# A nanobody against V-type ATP synthase subunit F

The surface this nanobody covered was a strand flanked by helices, with greasy side chains lying among charged ones. It belonged to V-type ATP synthase subunit F from an unclassified Candidatus Altiarchaeales archaeon. Every structure and binding verdict here came from computation rather than experiment.

Target sequence: MAKLYVIGDLLTIRGLELAGVKESYIANRADALQIFEEVLQKTGEEDIIAVGHSVFDEVKEKIKKADRIVVEIPDITGAGEDKTSALIKSAVGRDVGM

Starting nanobody: QVQLVESGGGSVQAGGSLRLSCAASGYNISNAIVGWFRQAPGKEREGVAALLHLEDSTYYADSVKGRFTVSLDNAKNTVYLQMNSLKPEDTALYYCAATFKVNDDLLLAGSYTYWGQGTQVTVSA

The predicted pose of the binder on its target:
């Protein structure tokens, strides 16, 4: 079963914990690349890595070279409902291991 | 690269105090979850205290509540463990640990990715 890994700021992480995501990593711009590399070591090609908007640009170039499914989580400042979980499900199809 | 270096260990009489330091390099320690662990000879490593600075949250093992305090000096990129009213039972090798992964139990050693080398604390009766 494919697992979902989330990398983002704390607000994003806490919001997705309510949706049941179990592999959540706190990152900011200065450490985002290191955190992404840490997650790459824990994941296989079938796993999905969701990266928060606030740090996505810091890992863009590494994404191009990674054999991983990576999606961007939109800016949570506009989200007042369960849209982030729905977006992840829509981008990857079936529910992944949360 | 994330590196953690503990210092401040030593010998003290029961009832005394010590302050341990965990200096971080390679990242801003205030963005990580930081834990303090200890291991006495022949025992398993146990969680003592943890700090999630971004939420101003602290966690303590029951055995140290009211005696130990974890804090952060952001300017020095350093986390402290203030240990007061020390008992012989507090004698152990103390470790600083850090992680970026959010976990349910921040006093479990398996929750942490990065570890220091440890600093010895010895409390005499």
């Amino acid at each position: 079963m494919a697992k979902l890994y989330v990398i983002g700021d704390l607000l994003t992480i806490r919001g997705l914990e309510l949706a049941g995501v179990k592999e959540s990593y706190i990152a900011n711009r200065a450490d985002a690349l290191q955190i992404f590399e840490e997650v790459l070591q824990k994941t296989g090609e079938e796993d999905i890595i969701a990266v928060g908007h606030s740090v996505f640009d810091e890992v863009k170039e590494k994404i191009k070279k990674a054999d991983r499914i990576v999606v961007e989580i939109p800016d949570i400042t506009g989200a007042g409902e369960d849209k982030t979980s729905a977006l992840i499900k829509s981008a990857v199809g079936r529910d992944v291991g949360m | 690269q994330v590196q953690l270096v503990e210092s401040g260990g030593g010998s003290v009489q029961a009832g005394g105090s010590l302050r341990l330091s965990c200096a971080a390099s390679g990242y801003n320690i205030s963005n990580a979850i930081v834990g303090w662990f200890r291991q006495a000879p022949g025992k398993e490593r146990e969680g003592v205290a943890a700090l999630l600075h971004l939420e101003d949250s602290t966690y303590y093992a029951d055995s140290v509540k009211g005696r130990f305090t974890v804090s952060l000096d952001n300017a020095k990129n350093t986390v402290y463990l203030q240990m007061n009213s020390l008992k012989p039972e507090d004698t152990a090798l103390y470790y600083c640990a850090a992680t970026f992964k959010v976990n349910d139990d921040l006093l479990l050693a398996g929750s942490y990715t990065y570890w220091g080398q440890g600093t010895q604390v010895t409390v005499s009766a």

Residues are numbered sequentially along each chain, not by an antibody scheme. Each mutant was built from and compared with the working design, the best one up to that point.

## The charged contacts of CDR2 and CDR3

Carrying E55W, the nanobody was predicted to bind far more weakly than the starting design. Its Glu55, in the CDR2 loop, had rested against the target's Leu10 and formed a salt bridge with Arg14. Tryptophan is bulky and cannot pair charges, which may explain why the mutant had no reliable binding pose.

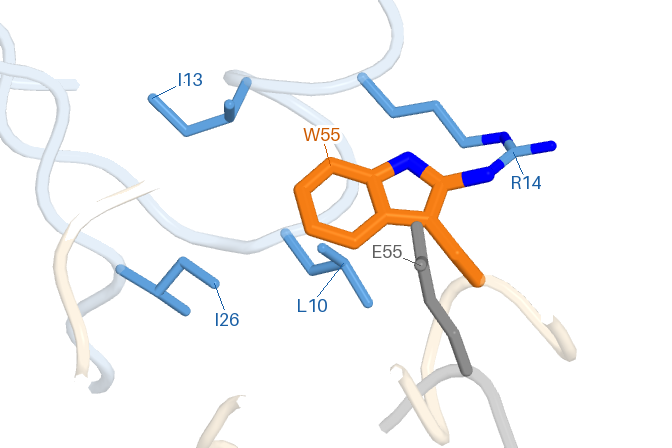
E55W beside target Leu10, Ile13, Arg14 and Ile26, with the old side chain gray, the new one orange and target residues blue. Throughout, dashed lines are the polar contacts of just the one model drawn; the discussion ignores those that don't recur across predictions.

K101N, within CDR3, disfavored binding in the model. The binder's Lys101 had lain along target Glu23 and Tyr25, pairing its charge with the glutamate. The mutant could not be placed with confidence, plausibly because asparagine lacks both the reach and the charge.

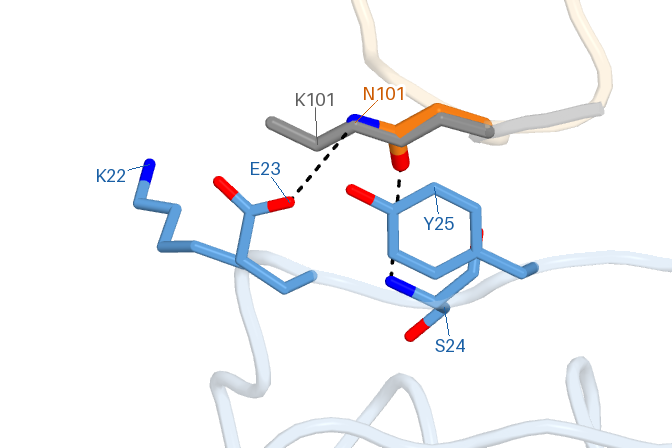
K101N beside target Lys22, Glu23, Ser24 and Tyr25.

Set against the working design, A109P came out about equivalent in predicted binding. Neither alanine nor proline made steady contact with the target from this CDR3 position, and the mutation was not kept.

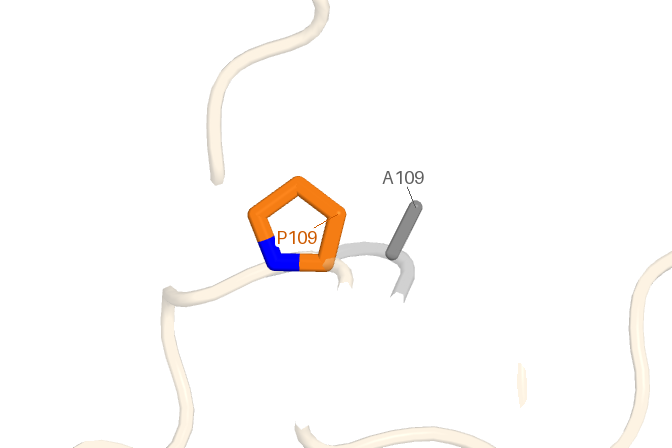
A109P, with no target residue close enough to be drawn.

G26N, I33T and K101R together were a predicted impairment. In CDR1, Asn26 gained a backbone hydrogen bond to target Gln34, but Thr33 lost isoleucine's contact with target Ile26. The binder's Arg101 kept the bridge to Glu23 and bonded to the backbone of target Lys22, while approaching the like charge of target Lys42.

The pose also shifted. Some contacts formed elsewhere, but the losses included the backbone bond between binder Phe100 and target Ile26. No single mutation could be blamed.

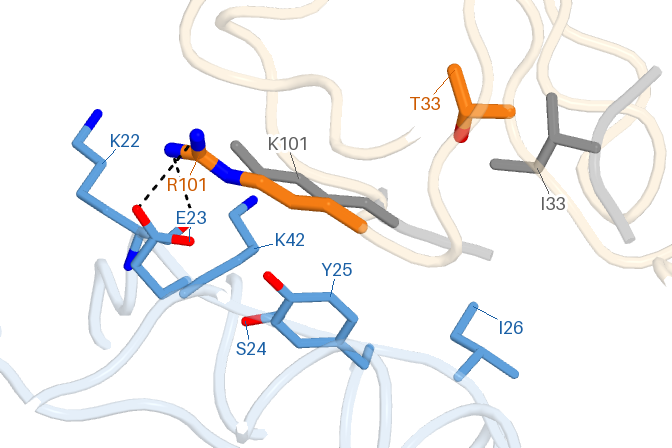
K101R and I33T beside target Lys22, Glu23, Tyr25, Ile26 and Lys42.

## The central strand and its flanking helices

With E55D, F100E and V102T, the nanobody was expected to be a far weaker binder. Its Phe100 and Val102 had paired backbone to backbone with target Ile26 and Ser24, their side chains covering target Ile35, Ile13 and Ile26. Polar replacements may have suited that greasy patch poorly, though the shorter acid at binder position 55 could also have contributed. No dependable pose emerged.

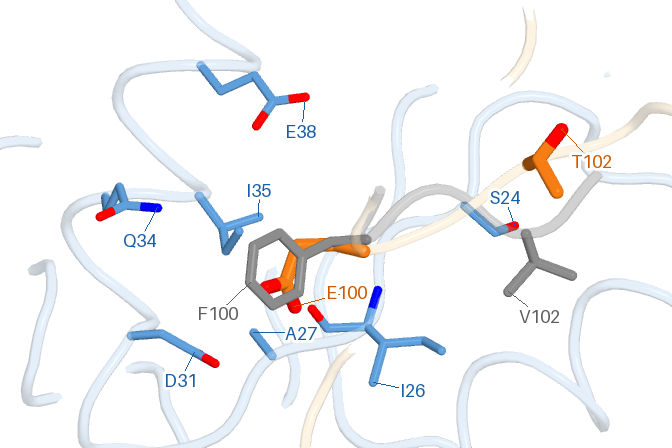
F100E and V102T, laid onto the earlier design's pose, near target Ser24, Ile26, Asp31, Ile35 and Glu38.

F100I alone strongly disfavored predicted binding and left the nanobody's placement uncertain. Isoleucine is hydrophobic too, so greasiness was evidently not enough beside target Ile35. A flat ring may have fitted where a branched side chain did not.

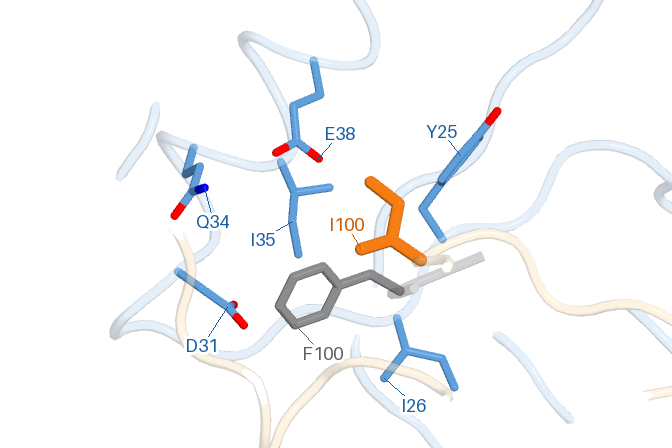
F100I beside target Tyr25, Ile26, Asp31 and Ile35.

Compared with the working design, K101G was computed to be far worse, with no convincing pose. Glycine removed the side chain that had met target Glu23 and Tyr25. Its flexibility may also have loosened the stretch of CDR3 paired with the strand, which would account for a larger cost than asparagine's.

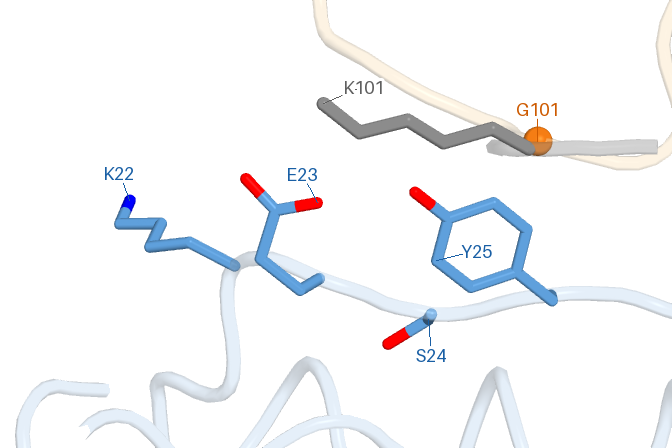
K101G, laid onto the earlier design's pose, near target Lys22, Glu23, Ser24 and Tyr25.

E55A, F100Y and Y114R amounted to a large predicted impairment. The binder gave up the acid facing target Arg14, added a hydroxyl to the ring beside target Ile35, and replaced a tyrosine that had hydrogen-bonded to target Glu38. The mutant had no trustworthy pose, and the three effects could not be separated.

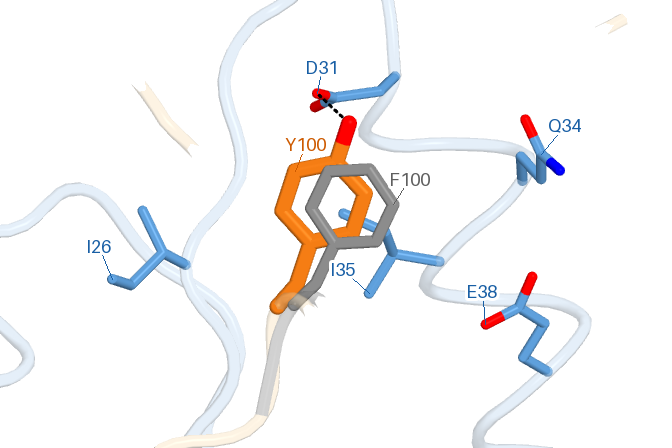
F100Y beside target Ile26, Asp31, Gln34, Ile35 and Glu38.

Carrying E55K, the nanobody was modelled as a far weaker binder and found no clear position on the target. Lysine put a positive charge where glutamate had paired with target Arg14. Together with the tryptophan result, this suggested that the salt bridge mattered.

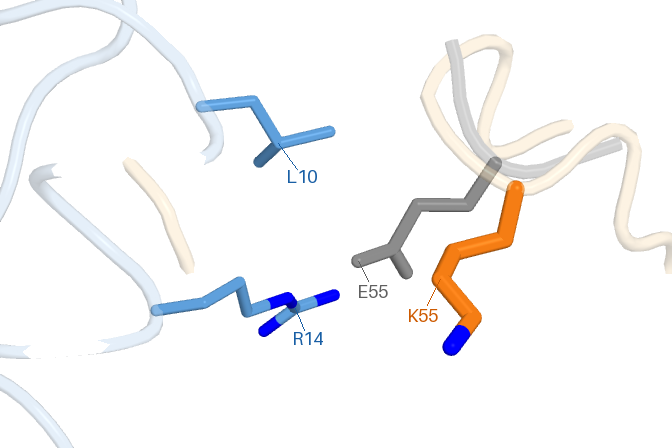
E55K, laid onto the earlier design's pose, near target Leu10 and Arg14.

F100H, within CDR3, favored predicted binding and entered the working design. Histidine preserved the backbone bond to target Ile26 and the contact with Ile35, while also leaning on Ile26 and hydrogen-bonding to target Asp31. A compact ring with polar atoms seemed to suit this border between greasy and acidic surface, even though binder Thr113 lost its bond to target Glu38.

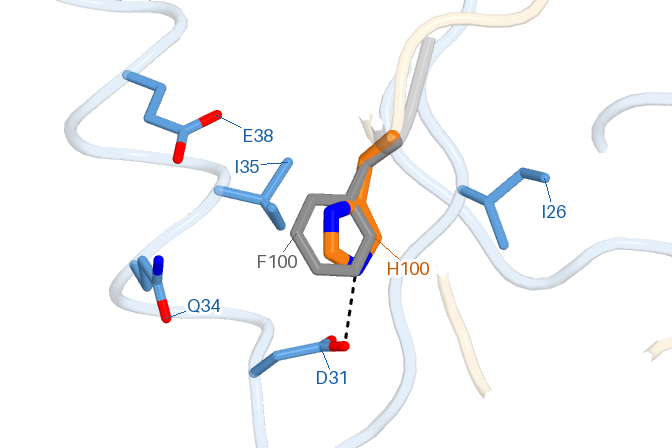
F100H beside target Ile26, Asp31, Gln34, Ile35 and Glu38.

Against this new working design, H100W was predicted to be worse. Tryptophan kept the backbone bond and still reached target Asp31 and Ile35, but it no longer nestled against Ile26, and binder Asn31 lost its hydrogen bond to target Asn28. Ring size apparently mattered beyond the ability to bond with the aspartate.

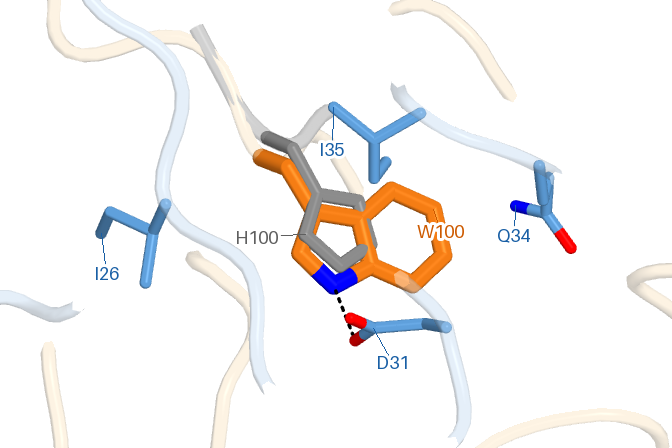
H100W beside target Ile26, Asp31, Gln34 and Ile35.

## The CDR1 rim and neighboring CDR3

Y27P, N31V and K101Q were a large computed setback, leaving no credible pose. The binder's Tyr27 had only grazed target Gln34, but its Asn31 had bonded to target Asn28 and its Lys101 had bridged to target Glu23. Losing those polar links could have hurt, as could stiffening CDR1 with proline.

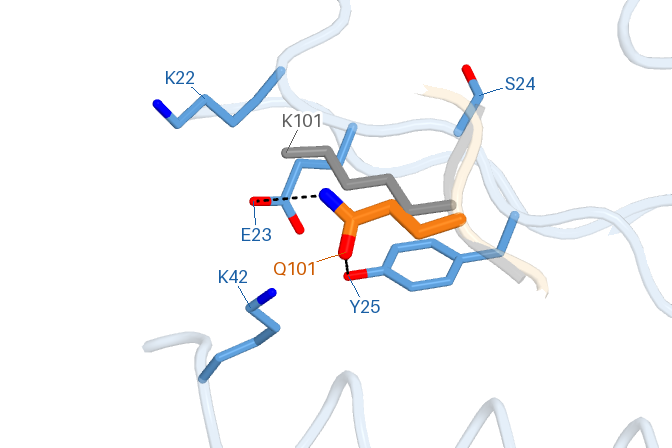
K101Q beside target Lys22, Glu23, Tyr25 and Lys42.

With Y27N, the nanobody was expected to bind about as well as the working design. Its Asn27 gained a hydrogen bond to target Gln34, while its Asn31 traded the bond with target Asn28 for simple contact. The changes may have cancelled, and tyrosine stayed.

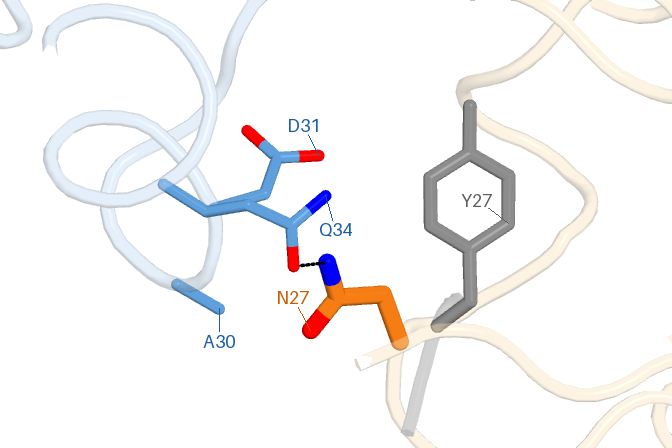
Y27N beside target Ala30, Asp31 and Gln34.

V102D favored binding in the model and was carried forward alongside F100H. Aspartate gave up valine's contact with target Ile13 but formed a salt bridge with target Arg14, keeping the backbone bond to Ser24 and the contact with Ile26. The new charge pair presumably outweighed both the nearby negative charge of target Glu17 and the loss of binder Lys101's bridge to Glu23.

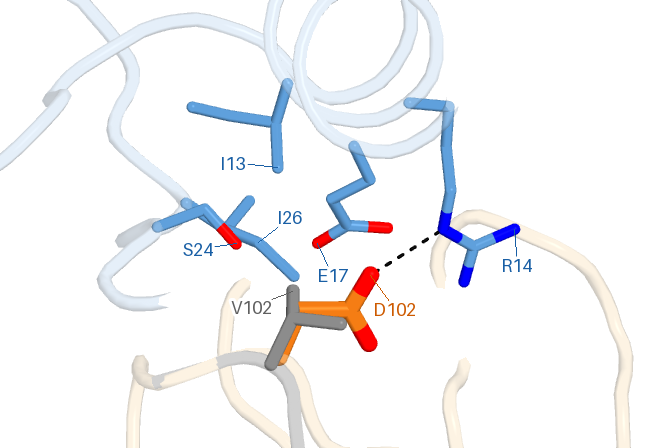
V102D beside target Ile13, Arg14, Glu17, Ser24 and Ile26.

Relative to that design, Y27K came out worse in predicted binding. Tyrosine had been resting on target Gln34, whereas lysine lay against both Gln34 and Asp31, and binder Asn31 and Leu54 gained contacts too. These contacts did not explain the decline.

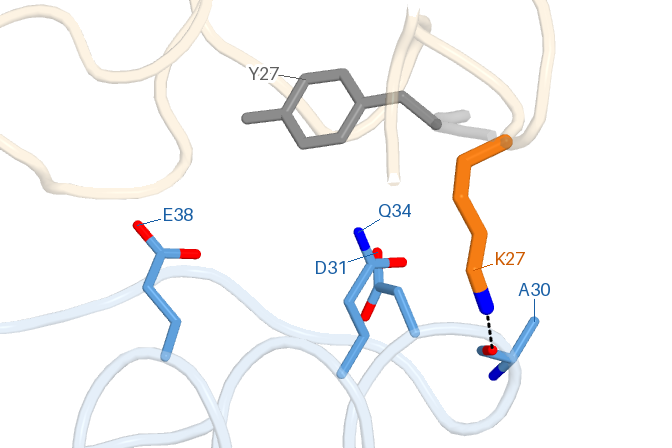
Y27K beside target Ala30, Asp31, Gln34 and Glu38.

## The charged end of the strand

L54M, K101E and Y114H were a large predicted impairment. The binder's Met54 sat more fully on target Leu10 and Ile26, although its Ile33 lost contact with the latter. Its His114 kept the hydrogen bond to target Glu38 without tyrosine's packing. Its Glu101 bridged to target Lys42 but lay close to target Glu23, a repulsion that was a plausible culprit but was not tested alone.

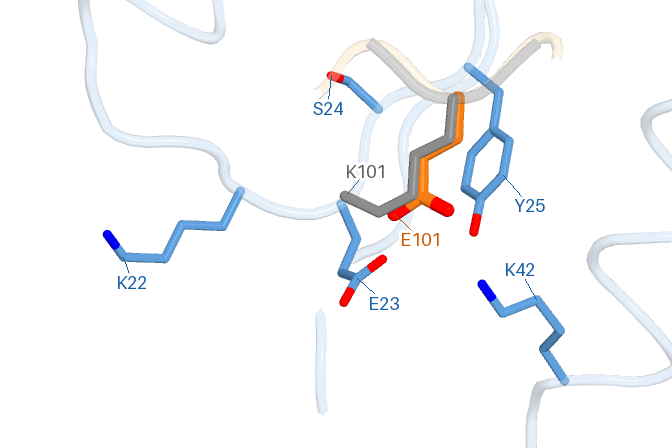
K101E beside target Lys22, Glu23, Tyr25 and Lys42.

Carrying I29L, K101R and D102V, the nanobody was predicted to bind more strongly and became the working design. Its Arg101 restored the salt bridge to target Glu23, stayed against Tyr25 and bonded to the backbone of Lys22. Its Val102 returned to target Ile13, giving up the Arg14 bridge and the repulsion from Glu17.

In CDR1, Leu29 made no steady target contact, like the isoleucine before it, while Tyr27 gained packing and a hydrogen bond with target Glu38 and Ile33 left target Ile26. Arginine had also appeared in a losing combination, and valine had earlier lost to aspartate, so the credit belonged to the set.

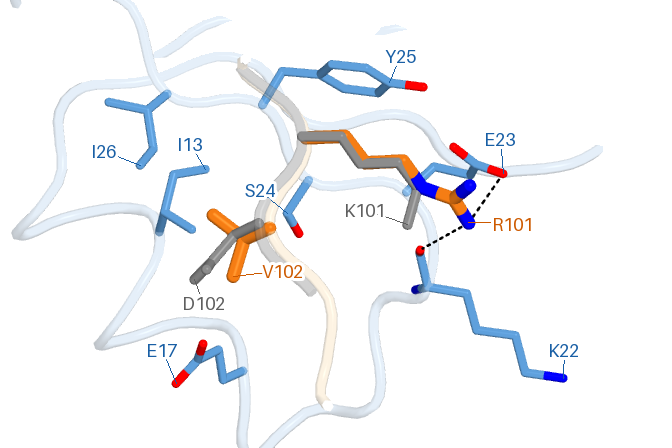
D102V and K101R beside target Ile13, Glu17, Lys22, Glu23, Tyr25 and Ile26.

## The whole interface

That mutant was the best design overall, with a confidently modelled interface and far better predicted binding than the start. It differed from the starting nanobody by I29L, F100H and K101R.

Final nanobody: QVQLVESGGGSVQAGGSLRLSCAASGYNLSNAIVGWFRQAPGKEREGVAALLHLEDSTYYADSVKGRFTVSLDNAKNTVYLQMNSLKPEDTALYYCAATHRVNDDLLLAGSYTYWGQGTQVTVSA

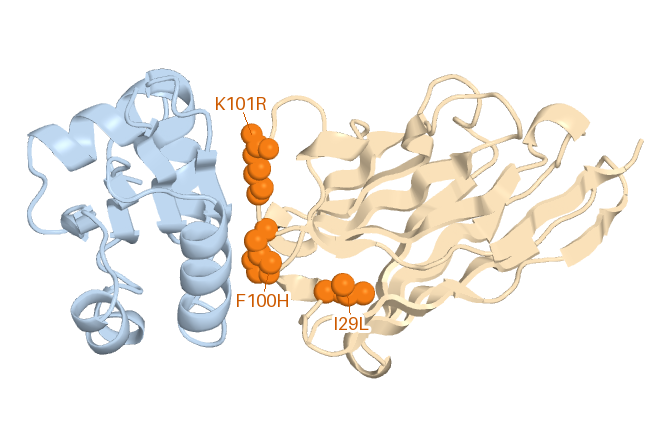
The final complex, with the target pale blue, the binder pale orange and side chains that differ from the start as orange spheres.

The predictions favored a binder whose positions 100 to 102 ran along the target's strand, with backbone bonds to Ile26 and Ser24. At 100 they preferred histidine's compact, polar ring against target Ile35. At 101 they favored a long, positive side chain, lysine or arginine, over target Glu23 and Tyr25. Position 102 accepted either valine against the target's isoleucines or aspartate reaching its Arg14.

Around that core, the favored design held Glu55 against target Leu10 and Arg14, with its Tyr27 and Tyr114 meeting target Glu38. The changes to avoid, by these predictions, were a bulky aromatic or positive residue at binder position 55, a branched or oversized one at 100, and a short or probably an acidic one at 101.